Mutants of a nanobody against an archaeal endonuclease/exonuclease/phosphatase domain protein, edit by edit

Target, an endonuclease/exonuclease/phosphatase domain-containing protein from Archaea (possibly one domain of it): MKILNWNTHPNNNRTSQALSMFEDLDPDIITLQEVSQEFSQEIELYAKDKSLHVNLTLDWIRRGKPYYLVTILKDIPLETKDLLYRTRRNGLLSKALGWKETLNYSVAELEAQTIINGHLEHHAGPITRRRQLDEMLAQLGDDTNILGVDLNQWFPFEKKSNKRLLRKHNLTDIVRGRTVSNGLCLDGIIVSEDLAQLEYDFEKQFRHGSDHYPLFVEFYD
Starting binder, a nanobody (VHH): DVQLVESGGGSVQAGGSLRLSCAASGKDLNLLLMGWFRQAPGKEREGVAAGIPFRNSTYYADSVKGRFTVSLDNAENTVYLQMNSLKPEDTALYYCAAGRSASTHRLDPKYLDYWGQGTQVTVSS

A model of the two together, with the target as the first chain:
Amino acid sequence: MKILNWNTHPNNNRTSQALSMFEDLDPDIITLQEVSQEFSQEIELYAKDKSLHVNLTLDWIRRGKPYYLVTILKDIPLETKDLLYRTRRNGLLSKALGWKETLNYSVAELEAQTIINGHLEHHAGPITRRRQLDEMLAQLGDDTNILGVDLNQWFPFEKKSNKRLLRKHNLTDIVRGRTVSNGLCLDGIIVSEDLAQLEYDFEKQFRHGSDHYPLFVEFYD
Amino acid sequence: DVQLVESGGGSVQAGGSLRLSCAASGKDLNLLLMGWFRQAPGKEREGVAAGIPFRNSTYYADSVKGRFTVSLDNAENTVYLQMNSLKPEDTALYYCAAGRSASTHRLDPKYLDYWGQGTQVTVSS
Repeated sequence: MKILNWNTHPNNNRTSQALSMFEDLDPDIITLQEVSQEFSQEIELYAKDKSLHVNLTLDWIRRGKPYYLVTILKDIPLETKDLLYRTRRNGLLSKALGWKETLNYSVAELEAQTIINGHLEHHAGPITRRRQLDEMLAQLGDDTNILGVDLNQWFPFEKKSNKRLLRKHNLTDIVRGRTVSNGLCLDGIIVSEDLAQLEYDFEKQFRHGSDHYPLFVEFYD
Repeated sequence: DVQLVESGGGSVQAGGSLRLSCAASGKDLNLLLMGWFRQAPGKEREGVAAGIPFRNSTYYADSVKGRFTVSLDNAENTVYLQMNSLKPEDTALYYCAAGRSASTHRLDPKYLDYWGQGTQVTVSS
């Protein structure tokens, strides 16, 4: 099983190299955050040519301009859910300050897996982000769970605290090292213990116009 | 937390026209897909037409292309369906539907989050 998780950056202008990377890696699951409208349209054309399922969800809006969560699957999901965070920064305050209004996370249910694409709120405090993570974890399925996420865990105590929370849910973040060019570890590929116990190769890809590294994992049976 | 209210249904003779409207209300109205679905007696619910409010993108079932036009008023969170050259086969209960996501399967009812109660359209021969 091959999984790619990537915050693509709202101003990404290397989209042709990004699509070449998707083709070369051939992931079973792709979770993307901060996808521009233009890049989302290129992804939809790519996916149509490859007979892939695409789910486009509103990630955040800034000054009326939308940015998307994009989930790309080889299999057609049995169900999809797009959920607003109940816990979030005041929308009127965020709009007044010109900040991102993180709106949704997405859940895709396959026959044997649950796929979550998430992006925790950048301009919120650590308590708000923790509650948002709790909301996502309430959506876990009974079988294998796979989360492609930008946790925005800016503080070292957040990363440690999130790791403990994930263990309580029998989940492991398999990502190692820095995920952003500034040296932080904000992004995760979080999987159920049945996947975490397999042999796997984790690899950061070339950034292709993002400040975040594309995160790739291949699991071996 | 989102309510959809349809209006504009009714009875018309074949070849006639009707215009449906659907207003979204409630909390957090950043909807990504809005559209029209229909269910004839004894048949499964099917997609008719949909649009993406943040784009100039519209999608139509093959059976209605060239006759029906979907349009969106983003400021009012409202979707319209202009139905021209109506046929008896268009007789159905018409539902407004909306989602916070847009699947590649734009007109598949399975991927819509919110549904109206429906408005009856009857086309007599």

Residue numbers simply count along each chain as shown, so they won't match the usual antibody numbering schemes. The site on the target is a run of strand residues, His53 to Leu58, with Ile61, Pro66, Tyr68, Leu78, Thr80 and Asp82 nearby. A helix carrying Gln37, Ser40, Gln41 and Glu44 lies to one side, and loop residues such as Pro77, Leu84 and Arg88 fill in the edges. It offers greasy patches, exposed strand backbone and a few charges. In the starting model, the binder's CDR1 and CDR2 covered much of the greasy part, while CDR3 ran along the strand. Everything here, structures and outcomes alike, is a structure prediction model's opinion of the interface; nothing was measured in a lab.

The first mutant carried two edits in CDR3, Gly99 to Ser and His105 to Tyr. Gly99 had no steady contact with the target, and His105 only grazed target His53 and Ile76. Swapping in both edits was predicted to leave the binder a stronger binder of the target, so both were carried forward. Tyr105 now lay firmly against His53 and Ile76, while Ser99 made only slight contact with Asp82. The larger aromatic ring at 105 probably helped, though the two edits were never separated.

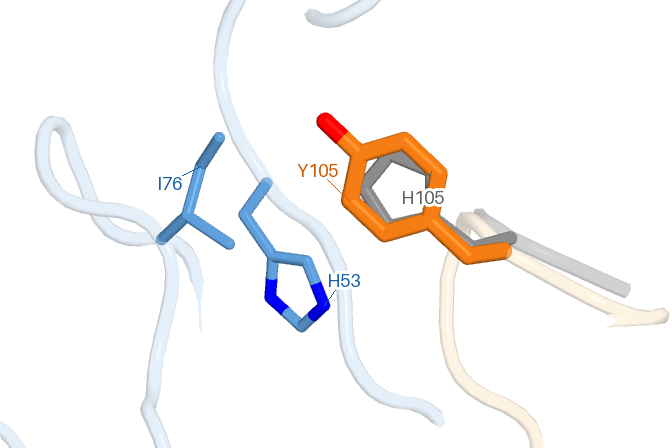
His105 to Tyr in close-up, with the old side chain in gray, the new one in orange and target residues His53 and Ile76 in blue. These views use one predicted model apiece and draw its polar contacts as dashes; only those that persist from model to model count as bonds in the text.

The next mutant changed Tyr111 to Val, also in CDR3. Tyr111 hydrogen-bonded through its side chain to the backbone of target Pro77 and rested on Pro77, Glu79 and Thr80. Of the two, the running best and the Val111 variant, the better binder was predicted to be the running best. Val111 had no steady contact left. Valine is smaller and has no hydroxyl, so it likely could not replace either the hydrogen bond or the contact area.

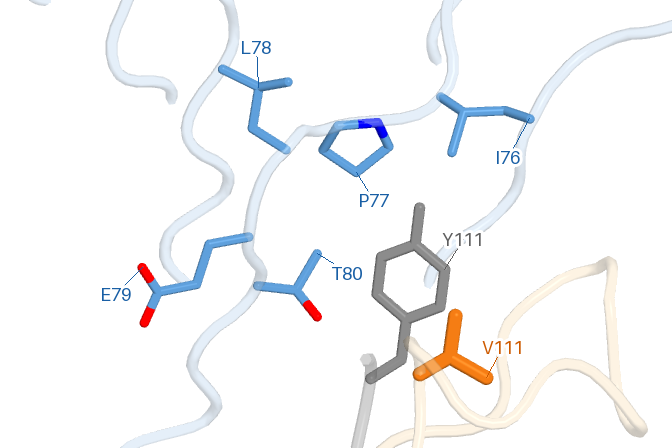
Tyr111 to Val, shown with target residues Ile76, Pro77, Leu78, Glu79 and Thr80.

Then came a double mutant, Arg106 to Tyr with Lys110 to His. Arg106 formed a salt bridge with target Glu44, and Lys110 made light contact with Pro77 and Leu78. Introduced into the running best, the pair produced a predicted loss in binding. His110 actually gained contact with Leu78, including a hydrogen bond to its backbone, while Tyr106 kept only a hydrogen bond to Glu44. The lost charge pairing is a plausible cause, but this mutant alone can't say which edit did the harm.

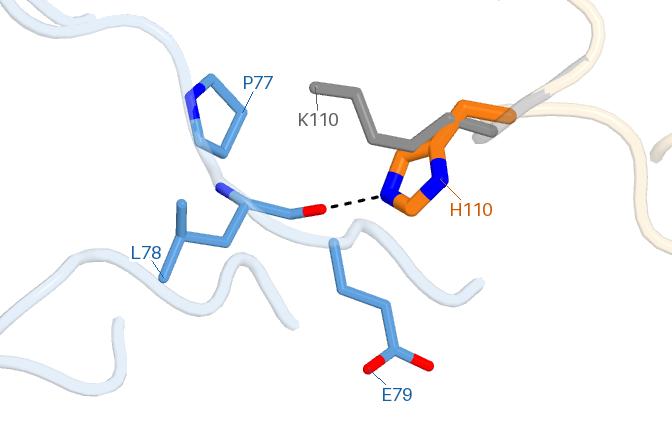
Lys110 to His, shown with target residues Pro77, Leu78 and Glu79.

In CDR1, Leu32 to Val was tried by itself. Leu32 sat among target Leu56, Leu58 and Tyr68. So, the Val32 variant versus the running best: the variant was predicted to bind much weaker. Val32 touched only Leu58, and the binder's Phe54 lost its own contact with Leu58. Valine is greasy too, but shorter, so the likely problem is lost reach across this patch.

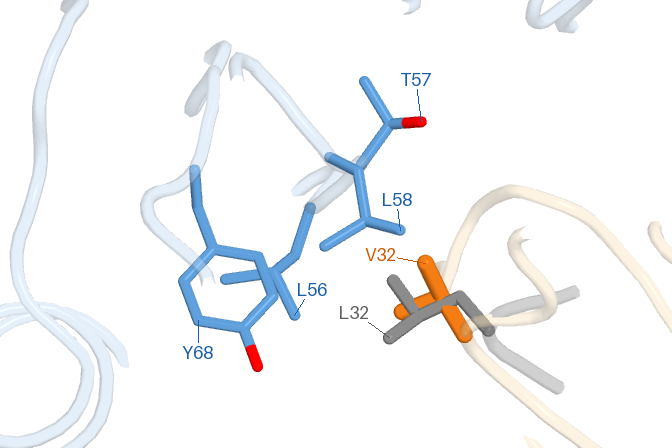
Leu32 to Val, shown with target residues Leu56, Thr57, Leu58 and Tyr68.

Position 99 came up again, this time as Ser99 to Leu. Ser99, carried over from the first mutant, only just touched target Asp82. Given this edit, the binder was expected to bind the target far worse. The model could no longer place the interface with any confidence, so there are no new contacts to read. A bulky, greasy side chain near a charged aspartate may simply be a poor fit.

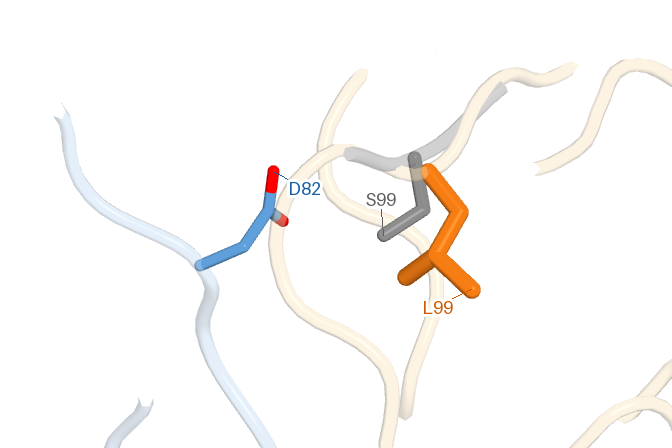
Ser99 to Leu, with the variant laid onto the earlier design's pose beside target residue Asp82.

Arg106 to Tyr was then tested without any change at 110. As before, the residue being replaced held target Glu44 through a salt bridge. Carrying this edit, the binder was, by prediction, impaired in binding relative to the running best. Tyr106 hydrogen-bonded to Glu44, and the binder's Arg55 picked up contacts with Gln37 and Gln41, yet the result was still a loss. Tyrosine is neutral, so it probably can't make up for the missing positive charge. This also shows that the edit at 106 is enough to cause a loss without the histidine at 110.

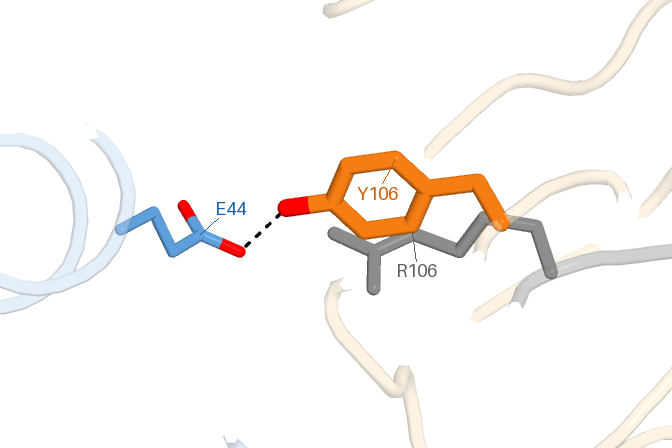
Arg106 to Tyr, shown with target residue Glu44.

Another double mutant paired Phe54 to Leu in CDR2 with Ser101 to Tyr in CDR3. Phe54 nestled against target Leu58, Ile61 and Pro66, with its backbone hydrogen-bonded to Gln37; Ser101 sat against Thr57 and Asp82. Swapping in the pair was predicted to leave a much weaker binder of the target. Neither new residue had a trustworthy placement. Tyrosine is far bulkier than serine and may not have fitted, but the contacts don't show which edit mattered more.

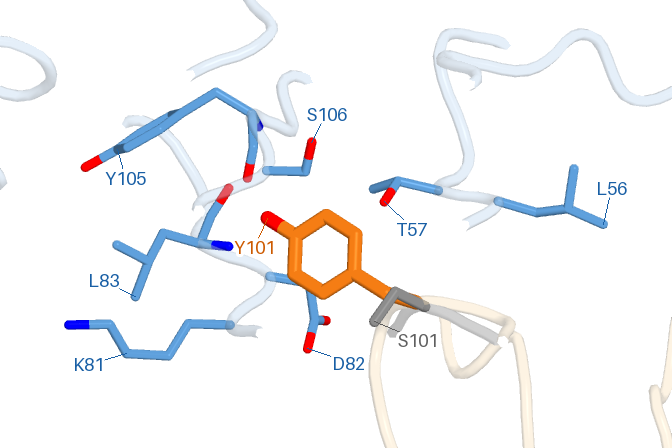
Ser101 to Tyr, with the variant laid onto the earlier design's pose near target residues Leu56, Thr57, Lys81, Asp82, Leu83, Tyr105 and Ser106.

The following mutant combined Arg106 to Gly and Tyr111 to Ser. That put the salt bridge to target Glu44 at stake, along with the tyrosine's hydrogen bond to the Pro77 backbone and its contacts with Pro77, Glu79 and Thr80. Of the two, the running best and this variant, the better binder was predicted to be the running best, by a wide margin. The model gave no reliable pose. Glycine has no side chain and serine has a very small one, so both anchors were probably lost, in shares that can't be split.

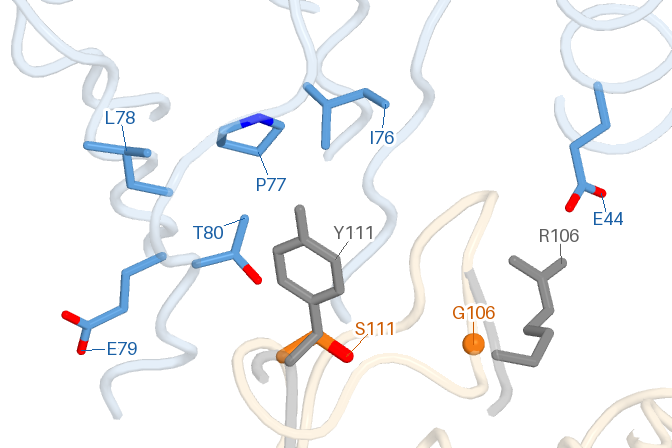
Arg106 to Gly and Tyr111 to Ser, shown with target residues Glu44, Ile76, Pro77, Leu78, Glu79 and Thr80.

Two CDR2 edits came next, Pro53 to Arg and Arg55 to Trp. Pro53 had no steady contact, while Arg55 hydrogen-bonded to target Ser40 and formed a salt bridge with Glu44. Introduced into the running best, the pair produced a predicted gain in binding, and both edits were kept. Trp55 spread over Gln37, Ser40, Gln41, Glu44 and Leu56 and hydrogen-bonded to Tyr68; Arg53 only brushed Tyr68. The broad aromatic surface of tryptophan likely outweighed the lost charge, with Arg106 still there to pair with Glu44. Arg53's share is unknown.

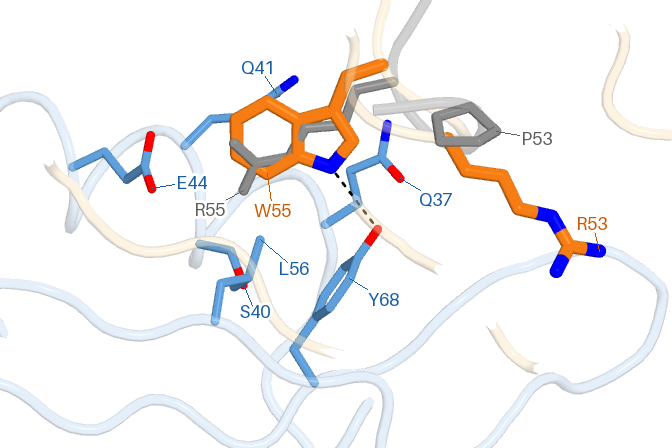
Pro53 to Arg and Arg55 to Trp, shown with target residues Gln37, Ser40, Gln41, Glu44, Leu56 and Tyr68.

Tyr111 was revisited with Tyr111 to Leu. In the new running best it still hydrogen-bonded to the Pro77 backbone and lay against Pro77 and Thr80. So, the Leu111 variant versus the running best: the variant was predicted to bind weaker. Leu111 made only faint contact with His53 and Thr80, and the binder's Ser103 and Thr104 lost their contacts with His53. Leucine has bulk but no polar group, so it can't supply the tyrosine's hydrogen bond.

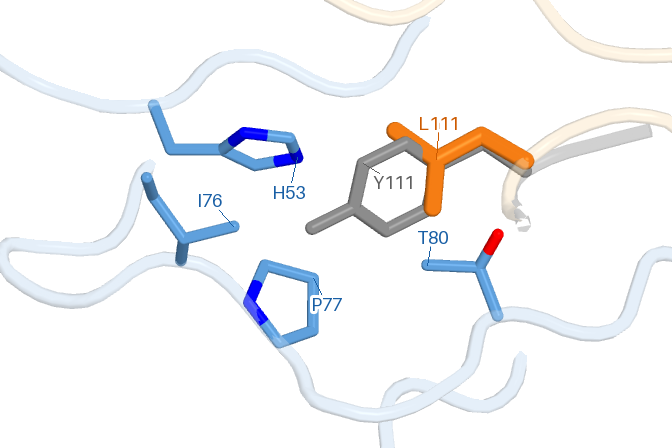
Tyr111 to Leu, shown with target residues His53, Ile76, Pro77 and Thr80.

In the middle of CDR3, Ala102 to Ser was paired with Ser103 to Arg. Ala102 joined the target strand through a backbone-to-backbone hydrogen bond with Leu56, and Ser103 hydrogen-bonded to His53. If the binder was given this pair, it was expected to bind the target far worse. Neither new residue could be placed reliably. The large, charged arginine may have been hard to fit where a small serine had been, but the contacts don't settle it.

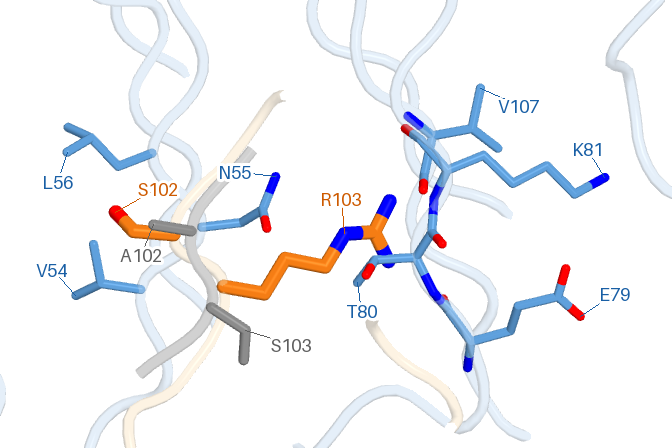
Ala102 to Ser and Ser103 to Arg, with the variant laid onto the earlier design's pose near target residues Val54, Asn55, Leu56, Glu79, Thr80, Lys81 and Val107.

The greasy patch was tested again with Leu32 to Pro and Phe54 to His together. Leu32 was touching target Leu56, Leu58 and Tyr68, and Phe54 was touching Leu58, Ile61 and Pro66. Carrying both edits, the binder was predicted to be badly impaired in binding relative to the running best. No dependable pose came back. Histidine is more polar than phenylalanine and probably suits this patch less well, though the pair doesn't divide the blame.

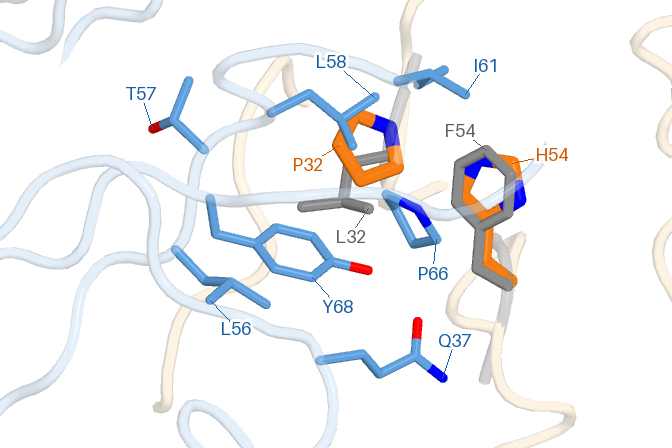
Leu32 to Pro and Phe54 to His, with the variant laid onto the earlier design's pose near target residues Gln37, Leu56, Thr57, Leu58, Ile61, Pro66 and Tyr68.

Near the end of CDR3, Asp113 to Lys was tried alone. Asp113 sat close to target Asp82, two negative charges side by side. Swapping in Lys113 was predicted to leave the binder a stronger binder of the target, and the edit was kept. Lys113 lay against Asp82, and the binder's Lys110 gained a hydrogen bond to the Pro77 backbone and contact with Leu78. Replacing a like charge with an opposite one is the likely reason.

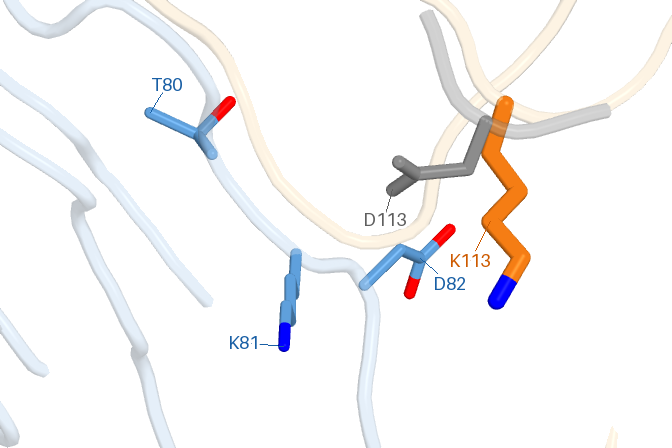
Asp113 to Lys, shown with target residues Thr80, Lys81 and Asp82.

The next double mutant was Arg100 to Lys with Lys110 to Gly. Arg100 lay against target Asp82 and Leu84, with its backbone hydrogen-bonded to Asp82, and Lys110 had the Pro77 and Leu78 contacts just described. Of the two, the running best and this variant, the better binder was predicted to be the running best, again by a large margin. Neither new residue was placed with confidence. Glycine can't replace any side-chain contact at 110, which may explain part of the loss; the role of Lys100 stays open.

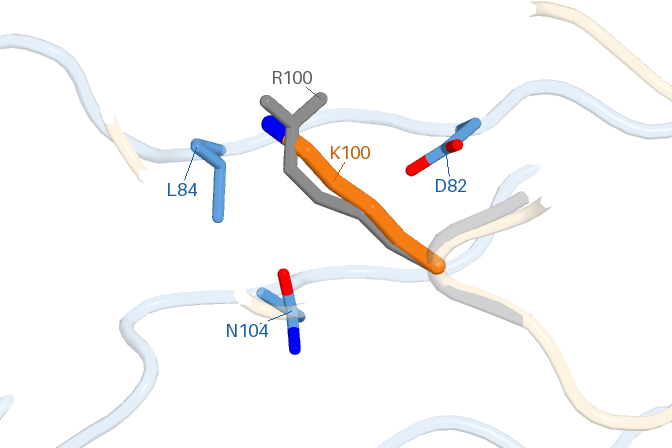
Arg100 to Lys, with the variant laid onto the earlier design's pose near target residues Asp82, Leu84 and Asn104.

Trp55 to Tyr was then combined with Arg100 to Ser. Trp55 covered target Gln37, Ser40, Gln41, Glu44, Leu56 and Tyr68, and Arg100 held its place by Asp82 and Leu84. Introduced into the running best, the two edits produced a large predicted loss in binding. Tyr55 kept much of the tryptophan's footprint and hydrogen-bonded to Ser40, but lost Glu44. Ser100 made only weak contact with Leu56, Thr57 and Asp82. Both new side chains are smaller, so lost contact area is a fair guess, with no way to apportion it.

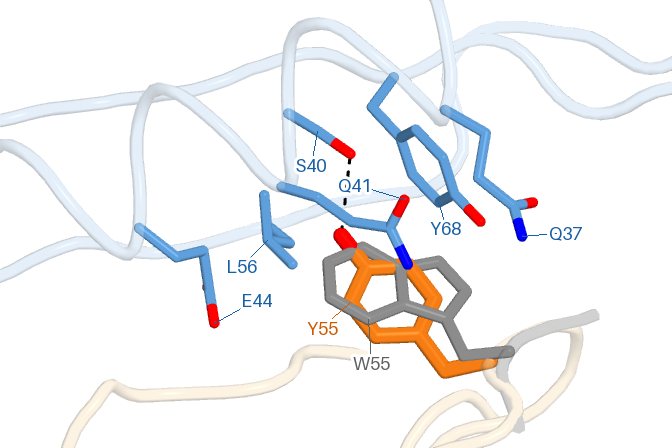
Trp55 to Tyr, shown with target residues Gln37, Ser40, Gln41, Glu44, Leu56 and Tyr68.

That leaves the mutant with Lys113 as the overall best. It differs from the start by Pro53 to Arg, Arg55 to Trp, Gly99 to Ser, His105 to Tyr and Asp113 to Lys, and is predicted to bind far better than the starting design, with a confidently modelled interface.

Final design: DVQLVESGGGSVQAGGSLRLSCAASGKDLNLLLMGWFRQAPGKEREGVAAGIRFWNSTYYADSVKGRFTVSLDNAENTVYLQMNSLKPEDTALYYCAASRSASTYRLDPKYLKYWGQGTQVTVSS

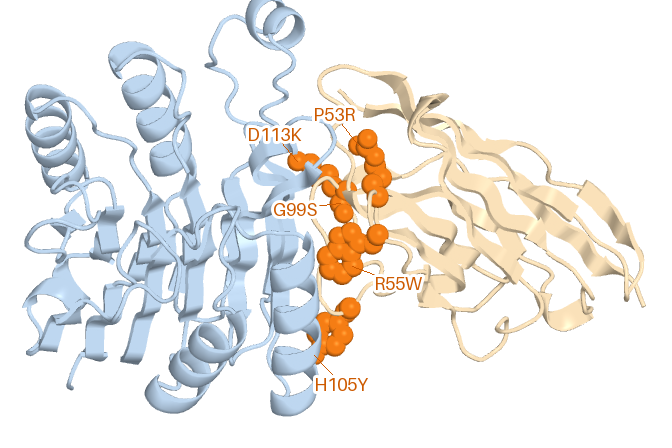
The whole final complex, with the target in pale blue, the binder in pale orange and the side chains that differ from the start as orange spheres.

As for what this target wants from a binder, the predictions favor filling the greasy patch around Leu56, Leu58, Ile61, Pro66 and Tyr68 with large greasy side chains. Leucine at 32 is the clearest case, since even valine cost a lot. Phenylalanine at 54 looks right too, but its replacements were only tried in pairs. Beside the helix, a broad aromatic at 55 is favored, with tryptophan best so far, although its gain came together with Arg53.

At 111, a tyrosine that can both cover surface and hydrogen-bond to the Pro77 backbone is favored; valine and leucine each fell short alone. Tyrosine at 105 seems to suit His53 and Ile76, with the caveat that it arrived with Ser99.

Charge matters at two spots. The predictions favor a positive residue at 106 facing Glu44, and a positive rather than negative one at 113 facing Asp82. Arginine at 100 and lysine at 110 are probably worth keeping, but the evidence there comes only from paired edits.

What to avoid is bulk at 99, where leucine was very costly, and, more tentatively, changes at 101 to 103, where the binder runs along the target strand and both mutants tried did much worse.